# A nanobody interface with a Phycisphaerae anti-sigma factor antagonist

The starting design is a nanobody that lies across a helix and a neighbouring strand of its target, an anti-sigma factor antagonist from Phycisphaerae. Nothing here was tested at the bench: all structures and effects on binding are model predictions.

Target sequence: MQNPAKGLRISSAVREGGPVVRVSGEVDLRTSPQMRDALLRVAGKTPKRLIVDLSDVSYMDSSGVGTLVEIKRLVERSGGRLVLVGLQPRVRSVFEVTQLDRFFDIAKDINDATHL

Starting nanobody: QVQLQESGGGSVQAGGSLRLSCVASGSISSFNAIDWYRQAPGKQRELVAGISSRGTILYGDFVKGRFTISRDNAKNTVYLQMDSLKPEDTAVYYCAAEKRLRGGIVVRYWGHGTQVTVSS

In silico complex, binder last:
Amino acid sequence: MQNPAKGLRISSAVREGGPVVRVSGEVDLRTSPQMRDALLRVAGKTPKRLIVDLSDVSYMDSSGVGTLVEIKRLVERSGGRLVLVGLQPRVRSVFEVTQLDRFFDIAKDINDATHL
Amino acid sequence: QVQLQESGGGSVQAGGSLRLSCVASGSISSFNAIDWYRQAPGKQRELVAGISSRGTILYGDFVKGRFTISRDNAKNTVYLQMDSLKPEDTAVYYCAAEKRLRGGIVVRYWGHGTQVTVSS
Repeated sequence: MQNPAKGLRISSAVREGGPVVRVSGEVDLRTSPQMRDALLRVAGKTPKRLIVDLSDVSYMDSSGVGTLVEIKRLVERSGGRLVLVGLQPRVRSVFEVTQLDRFFDIAKDINDATHL
Repeated sequence: QVQLQESGGGSVQAGGSLRLSCVASGSISSFNAIDWYRQAPGKQRELVAGISSRGTILYGDFVKGRFTISRDNAKNTVYLQMDSLKPEDTAVYYCAAEKRLRGGIVVRYWGHGTQVTVSS
């Protein structure tokens, strides 16, 4: 209806390794624009490293993965690096089946991501 | 010329609530986003909450559901409802307007700040 109950919760903090954006919820065609908008705001500041924490993302489809591809290209165009952390098994399988796990820098957690 | 004016700050006991307001001199829809930042003495300024022109909301990690940002375009005002306040929330709170320029350059305009003090 007019007030959907589902959406993403998105938070951020600047850590020693750069900005960390945490996304919580399910990323699909309906919600991926929220993730895109938030990540564009952070990427637009041209960080040398942008960490996207997906540990609270229980589901992601191709619209979410496509958004992350777009953000990676933007960050790299500015000389930065995009690092994904905390992929849950179901979400990680989507990356592995499409072989996009080789395209992304993926770390276990934020601490590991800050050393890439 | 961008002018931002914060109001609603003050002193409150831990567990209390405050509502901050930020009034802009122009249309707030002309900015990419309007944000609240805070800065405690000796600390770096940090994002509290932001709301984009498309309505996407972003919170600082420390907020953990205690604060709610909203906007009223007709009044050119962005609000920050702060509930369950803690002494750690004591800081000067700043309204900031973000404008995205050509080439990916981001310009930020700042208000004067309003003091929030939370006593235990």

Numbering runs sequentially along each chain, without an antibody scheme. On the helix, target R41 forms salt bridges with binder D35 (CDR1) and E98 (CDR3) and packs against binder A33. In CDR2, S52 and T56 hydrogen-bond to target D37, and T56 also touches target Q34. Along the strand, binder L58 rests on target I10 and S11, while Y59 and the framework residue D61 make backbone hydrogen bonds within target I10–S12.

Each mutant derives from, and is compared with, the parent, meaning the best design so far. All mutations are in the binder.

## CDR2 and the surroundings of target R41

N32Y+T56M+L58A makes the modelled interaction much weaker, and no reliable pose emerges. N32 in CDR1 only grazes target R41, but methionine cannot replace the T56 hydroxyl that bonds to target D37, and alanine offers the strand less surface than leucine. Either loss could contribute.

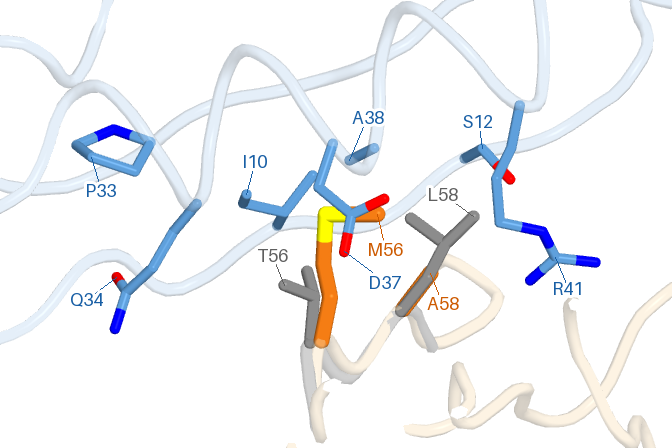
T56M and L58A overlaid on the parent's pose near target I10, Q34 and D37, with old side chains gray, new ones orange and target residues blue. Only one of the repeated predictions is pictured each time, with dashes for its possible hydrogen bonds; only those that persist from model to model count as bonds in the text.

With N32D+Y59F+E98N, the modelled interaction again weakens greatly and the pose is uncertain. Position 59 bonds through its backbone, which phenylalanine retains. The likelier cause is E98N, which removes a negative charge paired with target R41, although the mutations are not separated.

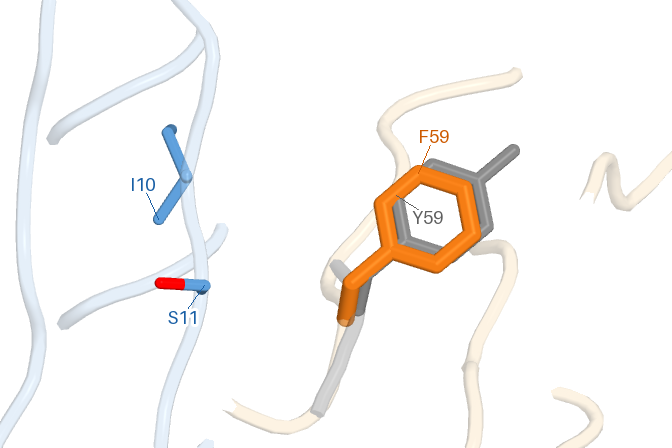
Y59F overlaid on the parent's pose beside target I10 and S11.

G50D alone gives a far weaker modelled interaction, with no dependable placement. This CDR2 glycine lies just within reach of target R41. An acid might seem a natural partner for arginine, but there may be no room for it.

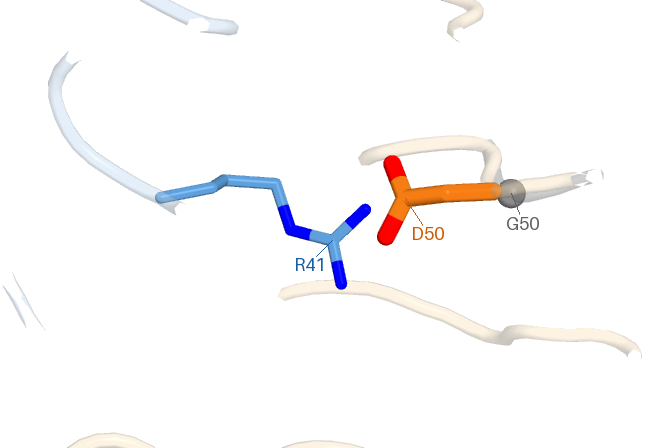
G50D overlaid on the parent's pose near target R41.

L58I strengthens the modelled interaction and becomes the parent. Isoleucine packs against target I10 and S11 just as leucine does, so the contacts do not clearly explain the gain. Its β-branched shape may suit an extended backbone, and binder R54 no longer sits close to the similarly charged target R36.

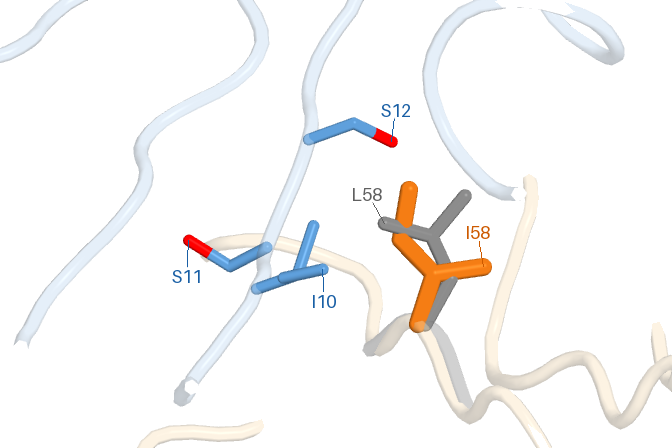
L58I against target I10, S11 and S12.

For S52K+E98Y+R108I, the modelled interaction is much weaker and the binder cannot be placed with confidence. Removing CDR3's R108 should ease repulsion from target R41 and K45. However, the mutant also gives up the E98 salt bridge and replaces the small serine at target D37 with a long lysine, probably outweighing any relief.

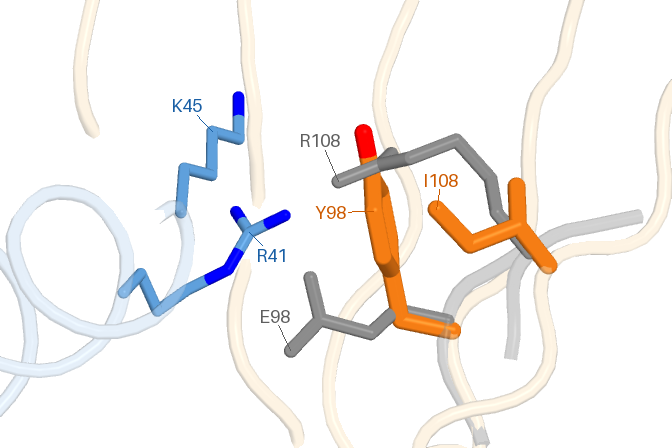
R108I and E98Y overlaid on the parent's pose near target R41 and K45.

I57E+Y59F+R108G yields a stronger modelled interaction and is carried forward. Position 57 still only brushes target I10, and F59 keeps the backbone bonds to target I10 and S12. Glycine removes the positive charge near target R41 and K45, and binder E98 now pairs with K45 as well. Better charge matching is a plausible explanation, though R108G is not tested alone.

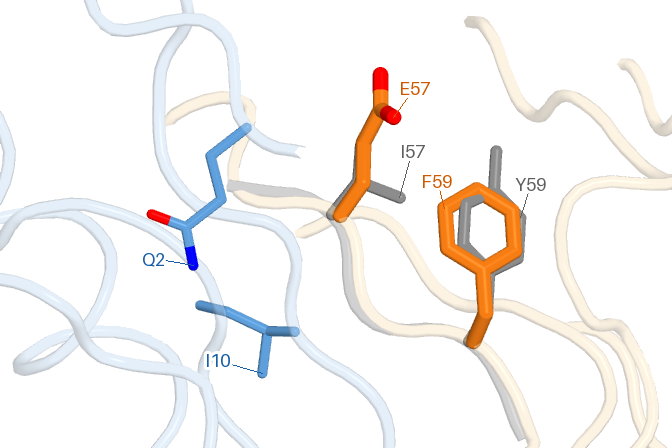
Y59F and I57E near target Q2 and I10.

R54N+E57Y+I58L leaves the modelled interaction far weaker. N54 and Y57 make only marginal contact, with target D37 and I10 respectively, and binder Y37 gains a hydrogen bond to target K45. In this parent I58 also reaches target A38 on the helix, whereas leucine touches target S12 instead. That loss fits the earlier preference for isoleucine, but the other mutations may share responsibility.

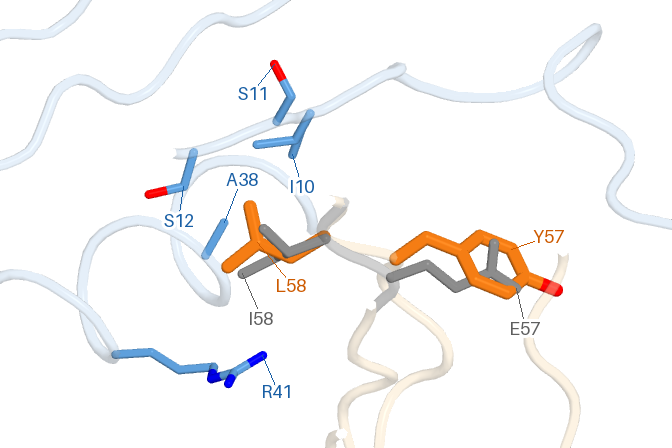
I58L and E57Y near target I10, S11, S12 and A38.

## CDR3 and the basic patch

The modelled interaction grows stronger with K99L+V106F+G108D, which becomes the parent. None of these CDR3 positions previously holds a stable contact, and L99 still has none. F106 now lies across target R41, G44 and K45, while D108 forms a salt bridge with K45. Position 108 has thus passed from positive through neutral to negative, complementing the basic patch, although its share of the gain is unresolved.

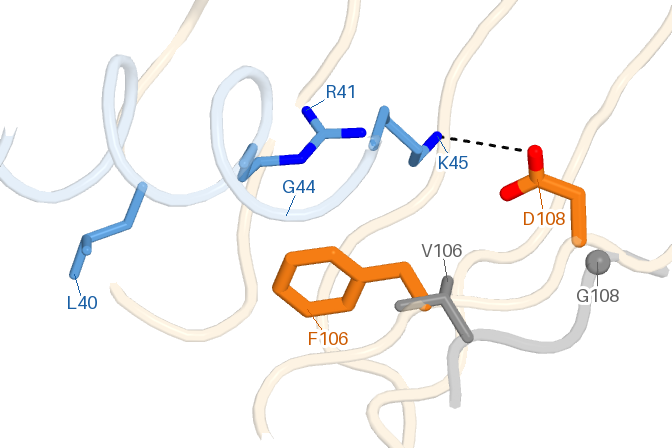
V106F and G108D beside target L40, R41, G44 and K45.

D35E sharply weakens the modelled interaction, leaving no trustworthy pose. Glutamate keeps the charge but is longer by a methylene group, which suggests that the salt bridge to target R41 depends on precise reach.

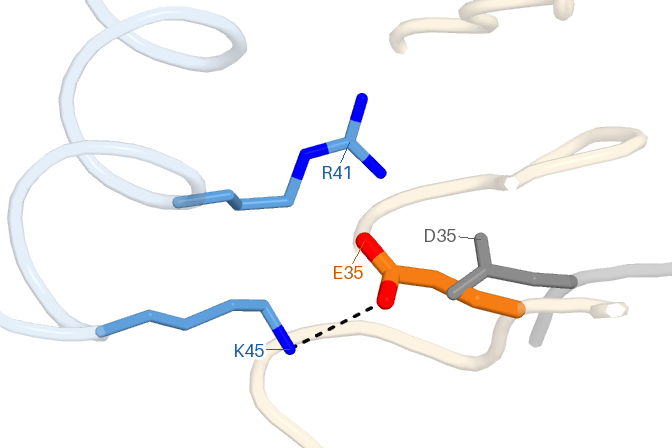
D35E near target R41 and K45.

## CDR2 between helix and strand

A much weaker modelled interaction follows from T56S. Serine preserves the hydrogen bond to target D37 but loses the packing on target Q34, and binder I58 trades its contact with target A38 for S12. Threonine's methyl group therefore appears to help seat the loop against the helix.

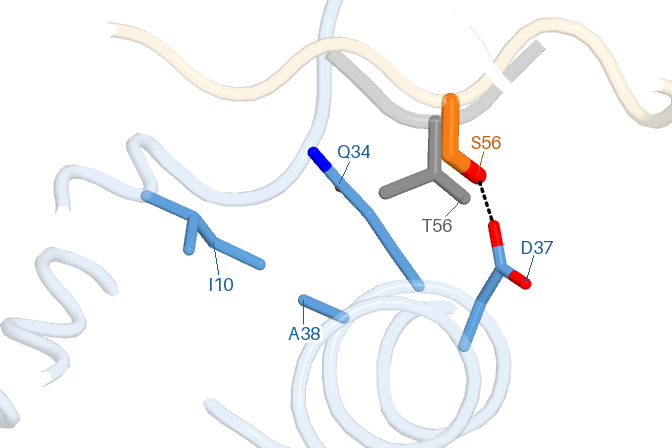
T56S beside target Q34, D37 and A38.

I58F also makes the modelled interaction much weaker. The ring touches target I10 and A38 but loses S11. Since leucine and phenylalanine both fare worse than isoleucine, shape seems to matter beyond hydrophobicity.

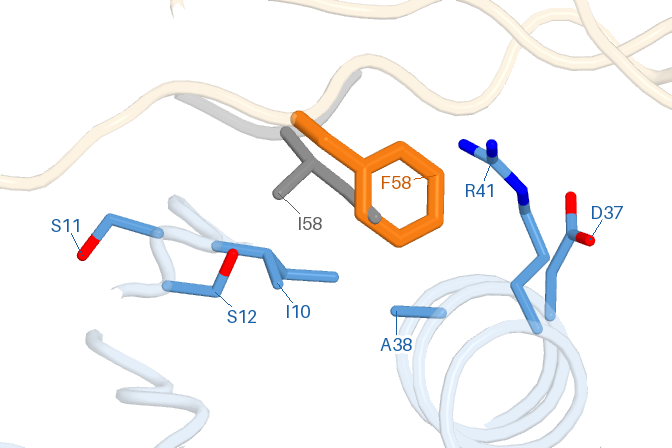
I58F among target I10, S11 and A38.

Under S52Y+I58P+F106L, the modelled interaction is far weaker and no convincing pose is found. Tyrosine is bulky for the serine site at target D37, proline could distort the backbone beside the strand pairing, and leucine replaces the ring over target R41 to K45. Their effects cannot be separated here.

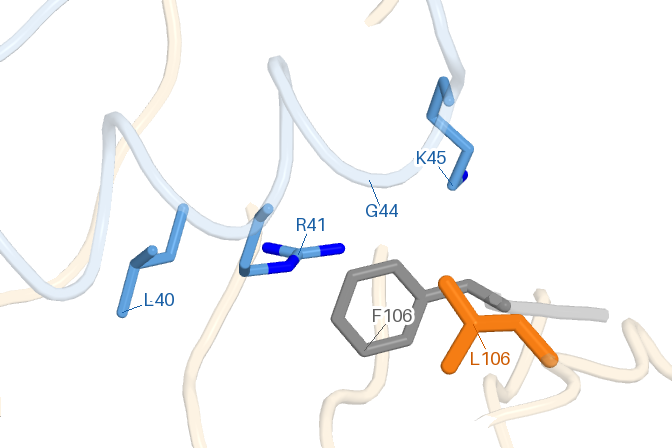
F106L overlaid on the parent's pose near target R41, G44 and K45.

## CDR3 along the helix

F106I leaves the modelled interaction essentially unchanged, and the parent is kept. Isoleucine touches only target G44, so the ring's packing on R41 and K45 appears dispensable.

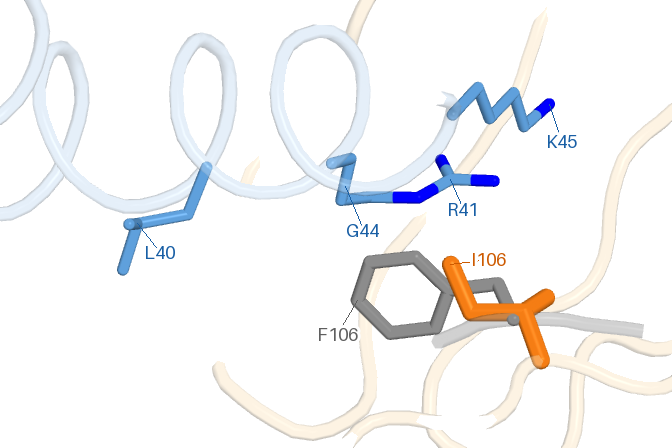
F106I beside target R41, G44 and K45.

E98L+I105F+D108N weakens the modelled interaction greatly, and the pose shifts. L98 packs on target R41 and G44, N108 hydrogen-bonds to target K45 and the G44 backbone, and position 105 goes from skimming G44 to contacting target R77. Yet the salt bridges from 98 and 108 are gone, binder I58 leaves target A38, and F59 loses its backbone bond to target I10. The new neutral contacts apparently cannot compensate.

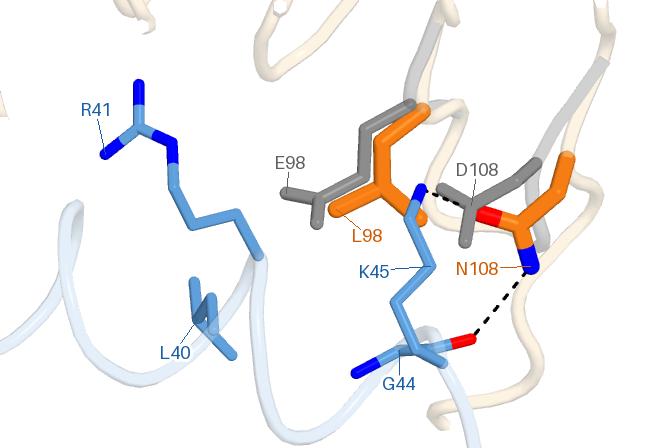
E98L and D108N near target R41, G44 and K45, with the parent overlaid on the new pose.

G104L has no appreciable effect on the modelled interaction and is not retained. Glycine scarcely meets target G44, whereas leucine reaches target L74, but this peripheral packing brings no evident benefit.

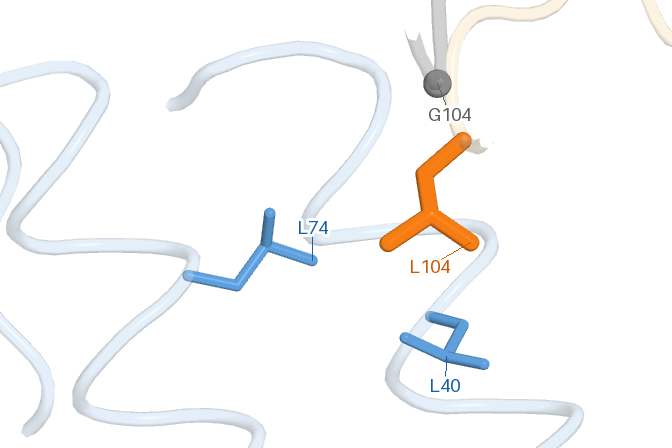
G104L near target L40 and L74.

With F106S, the modelled interaction stays about as strong, so the parent stands. Serine gives up the ring's packing and makes a backbone hydrogen bond with target G44. This tolerance suggests that the earlier gain from K99L+V106F+G108D owes little to the ring itself, leaving D108 a plausible source.

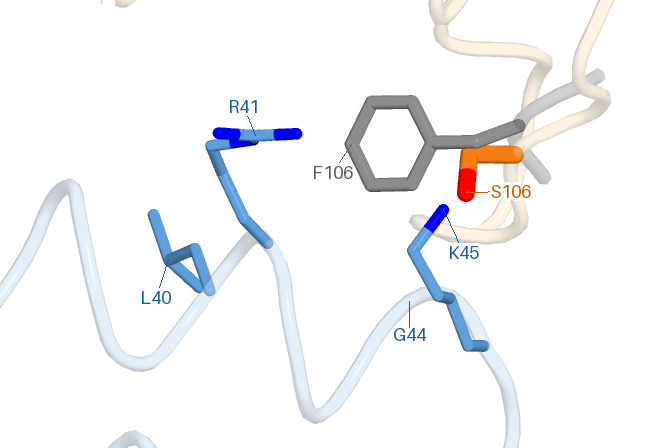
F106S beside target R41, G44 and K45.

I58E+E98Q+F106S produces a far weaker modelled interaction without a credible pose. Because F106S alone is tolerated, suspicion falls on the other mutations. I58E places a charge against the nonpolar target I10 and A38, and E98Q neutralizes a partner of target R41 and K45.

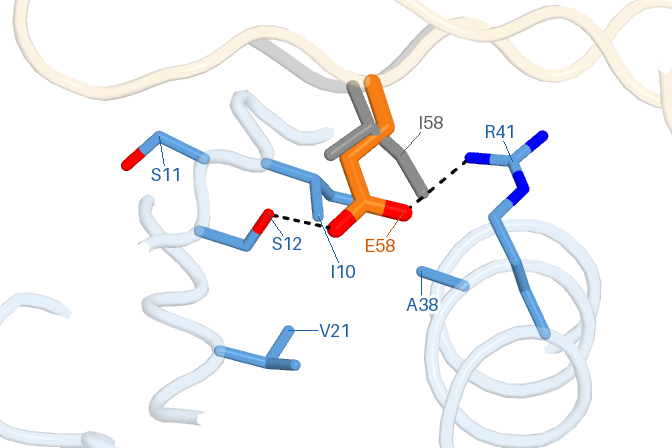
I58E overlaid on the parent's pose near target I10, S11 and A38.

## The interface as a whole

The best design carries I57E+L58I+Y59F+K99L+V106F+R108D. Its modelled interaction is far stronger than that of the starting design, and its interface is predicted with confidence.

Final nanobody: QVQLQESGGGSVQAGGSLRLSCVASGSISSFNAIDWYRQAPGKQRELVAGISSRGTEIFGDFVKGRFTISRDNAKNTVYLQMDSLKPEDTAVYYCAAELRLRGGIFVDYWGHGTQVTVSS

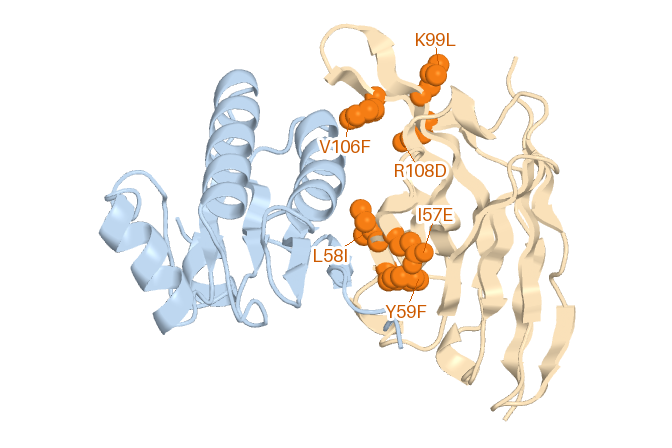
The final complex, with the target pale blue, the binder pale orange and side chains that differ from the start as orange spheres.

The predictions favor acidic binder residues facing target R41 and K45: aspartate rather than glutamate at 35, glutamate at 98 and probably aspartate at 108. Every mutant that replaces E98 does poorly, though each also carries other changes. At target D37 and Q34, they favor the small hydroxyl-bearing S52 and the methyl and hydroxyl of T56. Isoleucine is preferred at 58, between target I10, S11 and A38, and F59 and D61 supply the backbone pairing along the strand.

Positions 104 and 106 are permissive, and extra packing there earns little. The changes to avoid, according to the predictions, are positive charge at 108, loss of the acids around target R41, an aspartate in place of G50, and even conservative swaps at 35, 56 and 58.